Interviewer: The target is a helix-turn-helix domain-containing protein from Lactiplantibacillus.

Target sequence: MAVVLPVKNSDEIRELISLKGETVRSFSRKNGISYGYLSQILNGRKPSPKIAKKISDGVERPIDSLFLFSKVAKSNTKSKEATK

Starting minibinder sequence: SLSDKELEKKIKKLKKKIEKFQKRTIEALEKLGLGTENAKVNFDFPPDMSPKEKLKDLEYDFEHEQDYASEVLSPSIFESILNQ

Predicted complex (target, then binder):
């Protein structure tokens, strides 16, 4: 099963979007994300990995700082990232 | 550039296409005994969304549904569901 990535804190993502001078609506359009789908994700729906990456790239933050991450394949990223 | 009537026709057609794709994805997941919660996406539009915006959102929704199905289903089942 693919990695499941629910948001950690939707208010944080909303704040990051605002700091870029965008609304959720304009951000969705700019980054090729359905507004309805983005809205559901911000309300706790799990995104696909592709959409999670579009969000993280759009707000310019590491994906693992924005989304919870289910371990499907082993990596060393879970333990050592001390910064946000 | 398109009239509202033409846009509403495209919206209805694309929405039906997405719903058929979702239904087949859900049926395949149920047959495999897998959870379907991420395969059920409501097409909620804000009340002020124009027909042009709705159509664009649905285009992204279809892309999102295809990405999800391609990750959770075998290539042969995915190709069968994608078939129009």
């Amino acid at each position: 099963m693919a990695v499941v990535l629910p948001v950690k804190n939707s208010d944080e993502i909303r704040e990051l979007i605002s700091l870029k001078g965008e609304t959720v609506r304009s951000f969705s359009r700019k980054n090729g994300i359905s507004y309805g789908y983005l809205s559901q994700i911000l309300n706790g729906r799990k995104p696909s990995p592709k959409i999670a990456k579009k969000i993280s790239d759009g707000v310019e933050r590491p994906i693992d700082s924005l989304f919870l991450f289910s371990k499907v394949a082993k990596s060393n990223t879970k333990s050592k990232e001390a910064t946000k | 550039s398109l009239s509202d009537k033409e846009l509403e026709k495209k919206i209805k057609k694309l929405k039906k296409k997405i719903e058929k794709f979702q239904k087949r994805t859900i049926e395949a997941l149920e047959k495999l005994g897998l959870g379907t919660e991420n395969a059920k996406v409501n097409f909620d539009f804000p009340p002020d969304m124009s027909p042009k915006e709705k159509l664009k959102d649905l285009e992204y929704d279809f892309e999102h549904e295809q990405d999800y199905a391609s990750e959770v289903l075998s290539p042969s089942i995915f190709e069968s569901i994608l078939n129009q």

All structures and binding effects here are computed predictions, not measurements.

True or false: Gln22Ser, in the binder's first helix, weakens binding.

Designer: False, predicted binding strengthens, making this the current lead. Gln22 has no steady target contact, while serine grazes target Arg45. The pose shifts, trading several contacts for hydrogen bonds to target Lys46 and Gly32, so the benefit may be indirect.

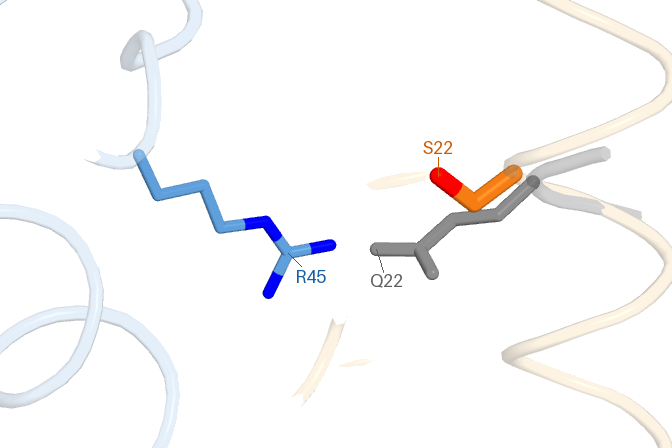
Gln22Ser near target Arg45, with the old side chain gray, the new one orange and target residues blue. These views use one predicted model apiece and draw its polar contacts as dashes; the text counts only contacts that most of the models share.

Interviewer: Is Gly33Ala likely to hurt the interaction?

Designer: Yes, predicted binding falls, so glycine stays. This loop position brushes target Ala73, and alanine also reaches Lys74. Elsewhere, binder Met49 loses its packing against target Arg25, perhaps because the loop is less flexible.

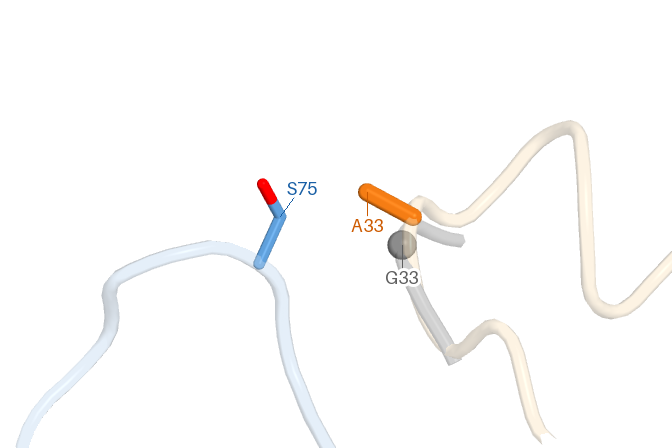
Gly33Ala with target Ser75.

Interviewer: Hypothetically, would Met49Leu make binding worse or better?

Designer: Far worse, by prediction. The loop methionine rests against target Arg25 and Tyr35, and with leucine no reliable binding arrangement emerges. A branched side chain may not fit where flexible methionine does.

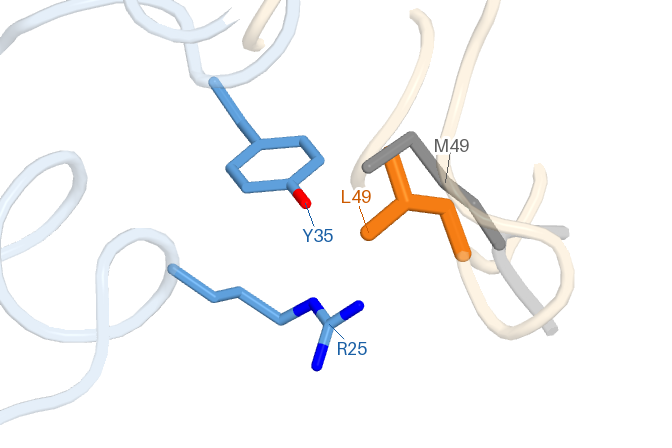
Met49Leu with target Arg25 and Tyr35.

Interviewer: Is a variant with Asp48His, Asp57Pro and Glu71Asp expected to keep, gain or lose binding?

Designer: It is expected to lose heavily, with no dependable pose. Binder Asp48 pairs with target Arg25, Asp57 hydrogen-bonds to target Ser34, Tyr35 and Gly36, and Glu71 touches target Met1. Proline could distort the binder's second helix, but the three effects can't be separated.

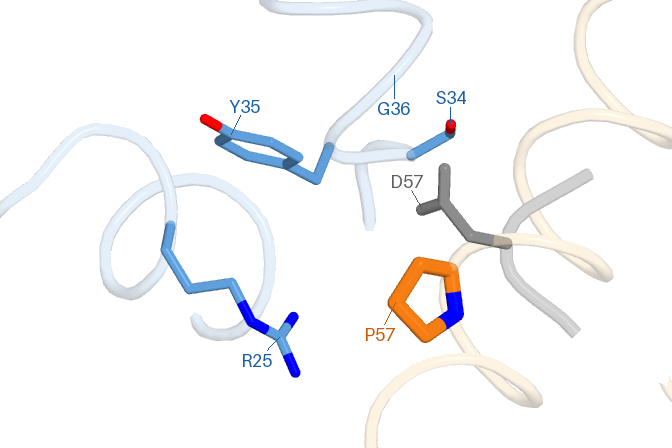
Asp57Pro with target Arg25, Ser34, Tyr35 and Gly36.

Interviewer: Tyr68Leu: good idea or bad idea for binding?

Designer: Bad idea; predicted binding drops sharply. This second-helix tyrosine lies against target Ser48 and Pro49, and leucine leaves the binder's placement uncertain. Aromatic rings often stack well on proline, which may matter here.

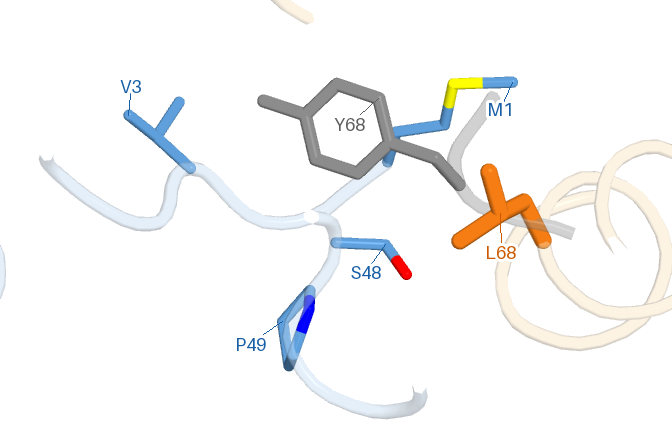
Tyr68Leu with target Ser48 and Pro49.

Interviewer: True or false: Asp48Trp makes a weaker binder.

Designer: True, it is predicted to be far weaker. The loop aspartate forms a salt bridge with target Arg25. Bulky, neutral tryptophan cannot supply that charge, which may be why no convincing complex appears.

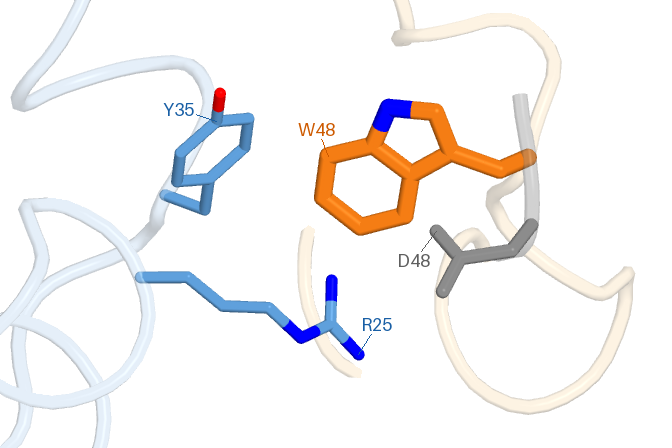
Asp48Trp with target Arg25 and Tyr35.

Interviewer: Is Tyr68Gln likely to hurt?

Designer: Yes, severely, according to the prediction. Tyrosine's packing against target Ser48 and Pro49 gives way to an unresolved pose. Neither hydrophobic leucine nor polar glutamine substitutes, suggesting that the ring matters.

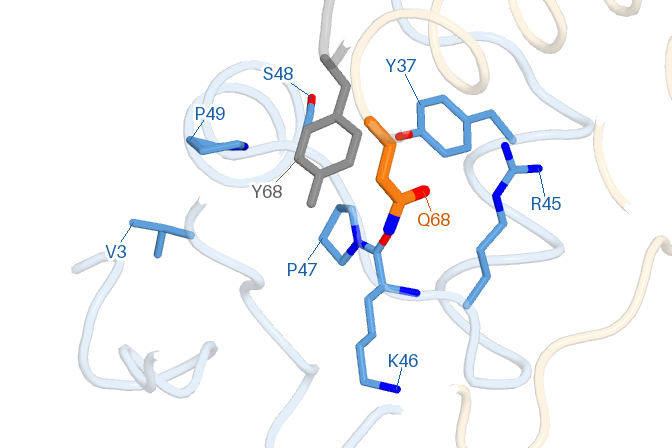
Tyr68Gln with target residues including Pro47, Ser48 and Pro49.

Interviewer: Would Leu34Phe make binding worse or better?

Designer: Worse, as modelled. The loop leucine only skims target Ala73, whereas phenylalanine meets target Val3, Ser70, Lys71 and Val72. However, binder Glu37 loses its backbone hydrogen bond to target Lys46, and binder Met49 comes off target Arg25. The new packing apparently doesn't repay those losses.

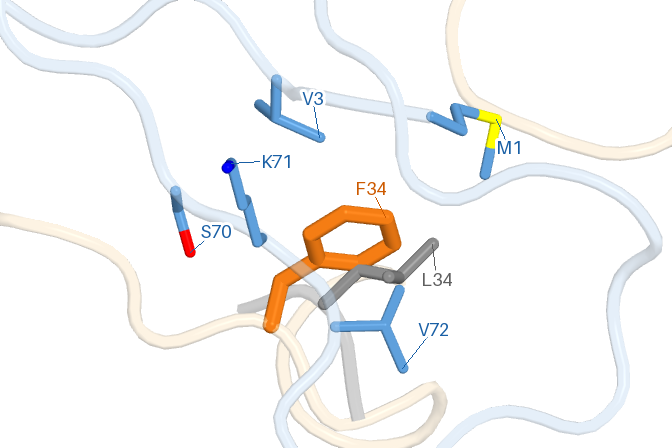
Leu34Phe with target Val3, Ser70, Lys71 and Val72.

Interviewer: Should Asp57Ile keep, gain or lose binding?

Designer: A large loss is expected. From the second helix, aspartate hydrogen-bonds to target Ser34 and the backbone of Tyr35 and Gly36. Isoleucine's side chain cannot make such bonds, plausibly explaining why the variant has no settled placement.

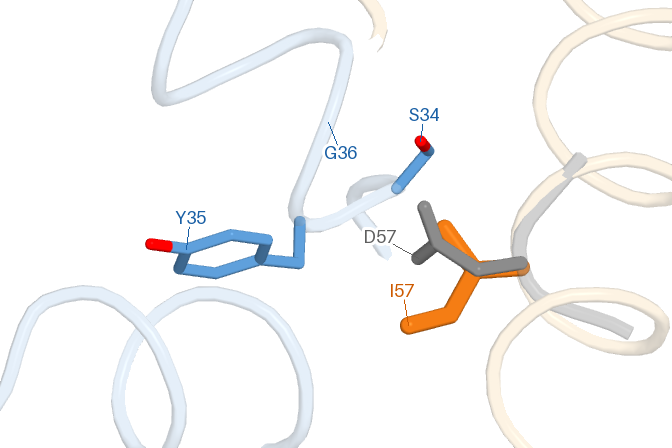
Asp57Ile with target Ser34, Tyr35 and Gly36.

Interviewer: Val41Phe, His64Asp and Glu71Arg together: good idea or bad?

Designer: Bad; computed binding falls steeply. In the current lead, loop residue Val41 grazes target Gln40 and Arg45, and Glu71 touches target Met1. His64, in the second helix, bonds to target Ser34's backbone and nestles against Tyr37 and Ile51. The variant has no trustworthy pose, and no single replacement can be blamed.

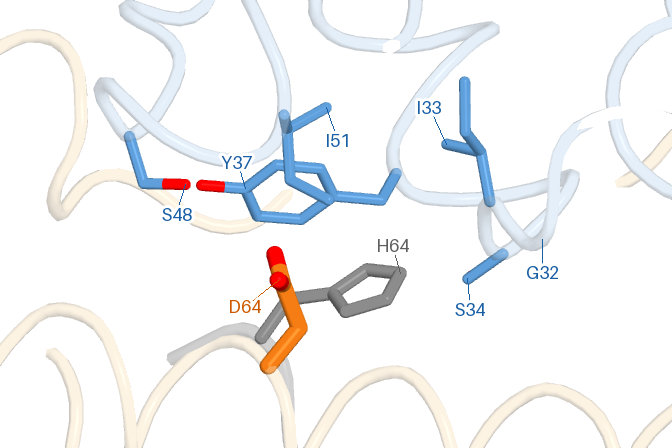
His64Asp with target residues including Ser34, Tyr37 and Ile51.

Interviewer: True or false: combining Gly35Leu, Val41Ala and His64Asp weakens binding.

Designer: True, the predicted loss is large. The binder's loop gains bulk near target Ala73 and Ser75 and sheds some near Gln40 and Arg45, while its histidine beside target Tyr37 becomes an acid. With no reliable pose, the contacts can't tell us which matters most.

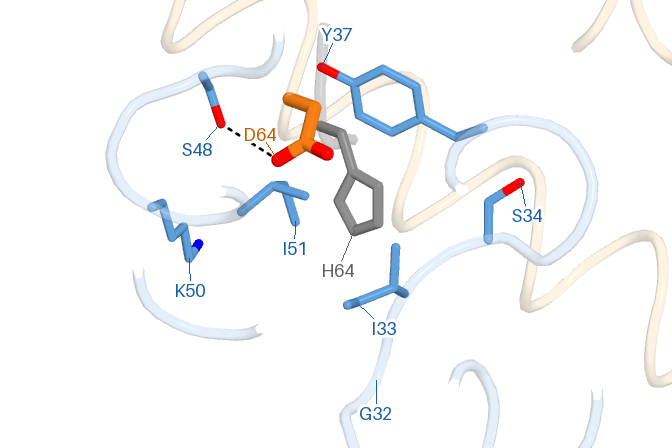
His64Asp with target residues including Ser34, Tyr37 and Lys50.

Interviewer: Are Glu37Asp, Asp61Glu and His64Asp together likely to hurt?

Designer: Yes, predicted binding weakens. The shorter Asp37 loses the backbone bond to target Lys46, and binder position 61 swaps packing against target Tyr37 for a hydrogen bond to Ser34. The pose shifts, yet binder Asp64 still bonds to target Ser34 and touches Tyr37 and Ile51. His64Asp therefore doesn't always abolish the modelled complex, and its own cost remains unclear.

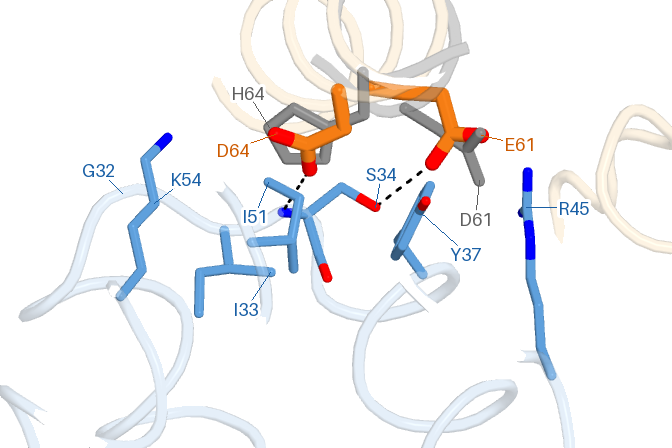
His64Asp and Asp61Glu with target residues including Ser34, Tyr37 and Ile51.

Interviewer: Hypothetically, is Glu65Leu worse or better?

Designer: Far worse for predicted binding. This second-helix glutamate forms a salt bridge with target Arg45, and with leucine the docking becomes uncertain. Losing the charge pair is the likely cause.

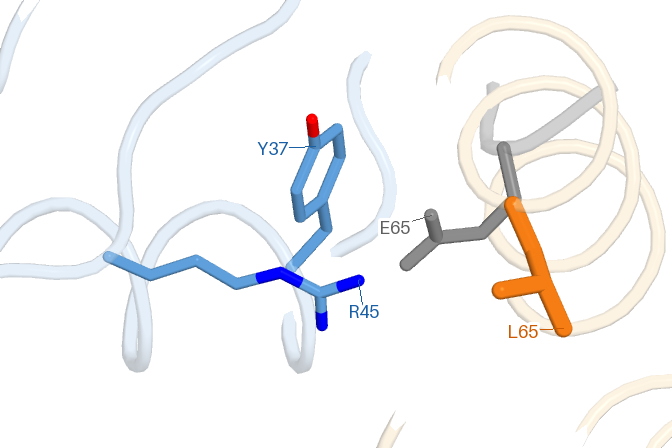
Glu65Leu with target Tyr37 and Arg45.

Interviewer: Is Asp48Leu expected to keep, gain or lose binding?

Designer: It is expected to lose a great deal. Like tryptophan, leucine removes the salt bridge to target Arg25 and yields no credible pose. Since leucine is close to aspartate in size, missing charge seems a better explanation than bulk.

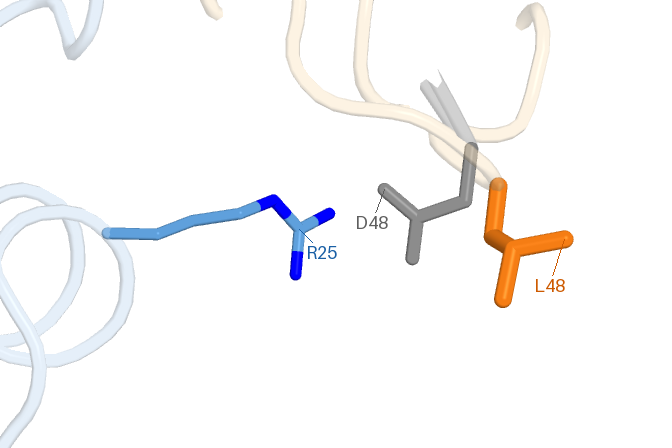
Asp48Leu with target Arg25.

Interviewer: His64Tyr: good idea or bad?

Designer: Bad; modelled binding plunges. Histidine bonds to target Ser34's backbone while fitting against Tyr37 and Ile51. Tyrosine gives no clear placement, perhaps because it is too long to do both. The current lead still carries only Gln22Ser.

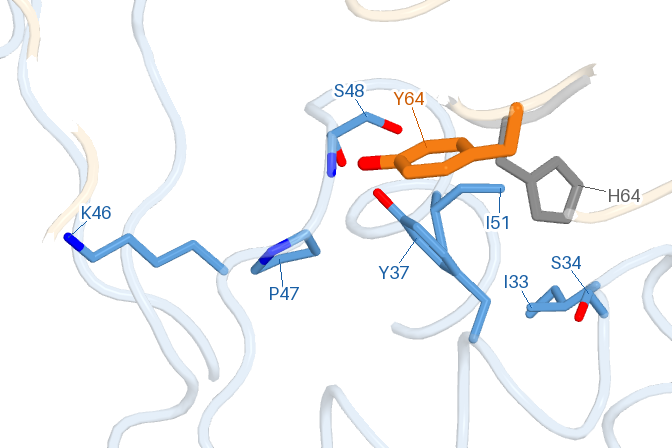
His64Tyr with target residues including Ser34, Tyr37 and Ile51.

Interviewer: True or false: Gly35Asp makes a weaker binder.

Designer: False, it is predicted to be far stronger and becomes the current lead. Glycine only brushes target Ala73 and Ser75, whereas aspartate rests against Ala73 and the two backbones hydrogen-bond. The pose shifts, losing some contacts but adding others with target Ile33, Arg45 and Lys50. Aspartate may steady the binder's loop in a useful shape.

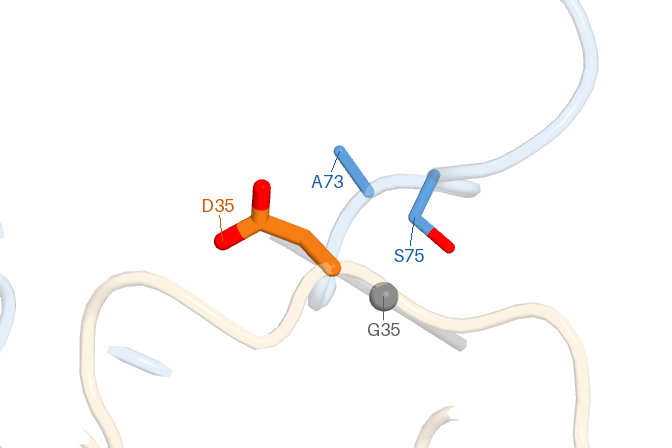
Gly35Asp with target Ala73 and Ser75.

Interviewer: Are Tyr60Leu, Asp61Phe and Glu71Ser, all in the second helix, likely to hurt?

Designer: No, together they are predicted to help, and all three join the current lead. Leu60 keeps contact with target Ile33 and Ser34 but leaves Gly32. Ser71 stays against target Pro49 without glutamate's bond to Val3. Where Asp61 only skims target Ser34 and Tyr37, Phe61 covers target Gly36, Tyr37 and Gln40. Binder Asp35 also gains a salt bridge with target Lys46. The aromatic packing may contribute, but no variant isolates it.

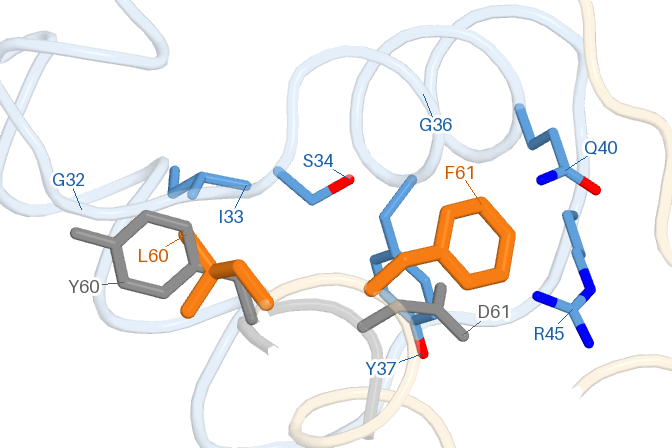
Tyr60Leu and Asp61Phe with target Ile33, Ser34, Gly36, Tyr37 and Gln40.

Interviewer: Would Phe61Trp, His64Lys and Glu65Tyr make binding worse or better?

Designer: Far worse in the prediction, so none is kept. They enlarge the ring against target Gly36, Tyr37 and Gln40, put a flexible positive side chain beside target Ser34, and remove the salt bridge to target Arg45. Any of these could explain the lack of a dependable pose.

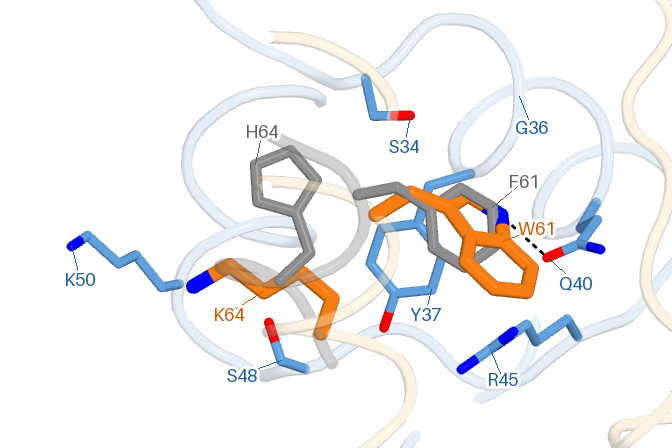
His64Lys and Phe61Trp with target Ser34, Gly36, Tyr37 and Gln40.

Interviewer: Which design is best overall?

Designer: The one carrying Gln22Ser, Gly35Asp, Tyr60Leu, Asp61Phe and Glu71Ser. It is predicted to bind far better than the start, with a confidently modelled interface.

Final sequence: SLSDKELEKKIKKLKKKIEKFSKRTIEALEKLGLDTENAKVNFDFPPDMSPKEKLKDLELFFEHEQDYASSVLSPSIFESILNQ

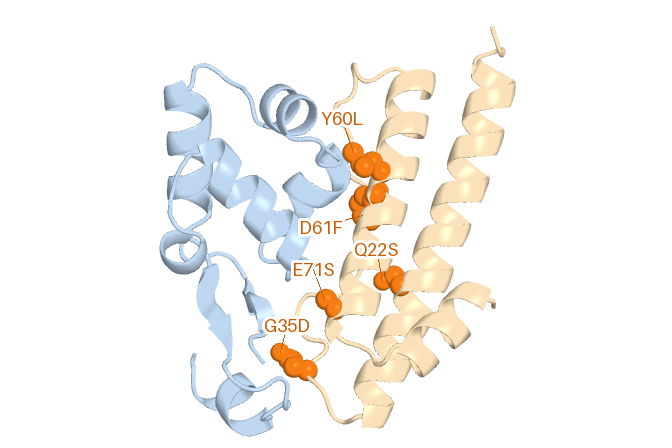
The final complex, with the target pale blue, the binder pale orange and side chains that differ from the start as orange spheres.

Interviewer: What does this target want from a binder?

Designer: The predictions favor acids facing its basic residues, especially binder Asp48 at target Arg25 and binder Glu65 at target Arg45. The binder's Glu53 and Asp67 add salt bridges, though neither is varied. Binder Asp35 brings the largest predicted gain and ends up paired with target Lys46, while Ser22 seems to help indirectly.

Along the target's stretch from Ile33 to Gln40, the predictions favor hydrogen bonds from binder Asp57 and His64, surrounded by packing from flexible Met49 and from Leu60 and Phe61, a pair supported only in combination with Ser71. They also favor aromatic Tyr68 against the target around Ser48.

They argue against neutral replacements at binder positions 48, 57 and 65, leucine at 49, tyrosine at 64, removing the ring at 68, and adding bulk at 33 or 34, even when that bulk makes new contacts.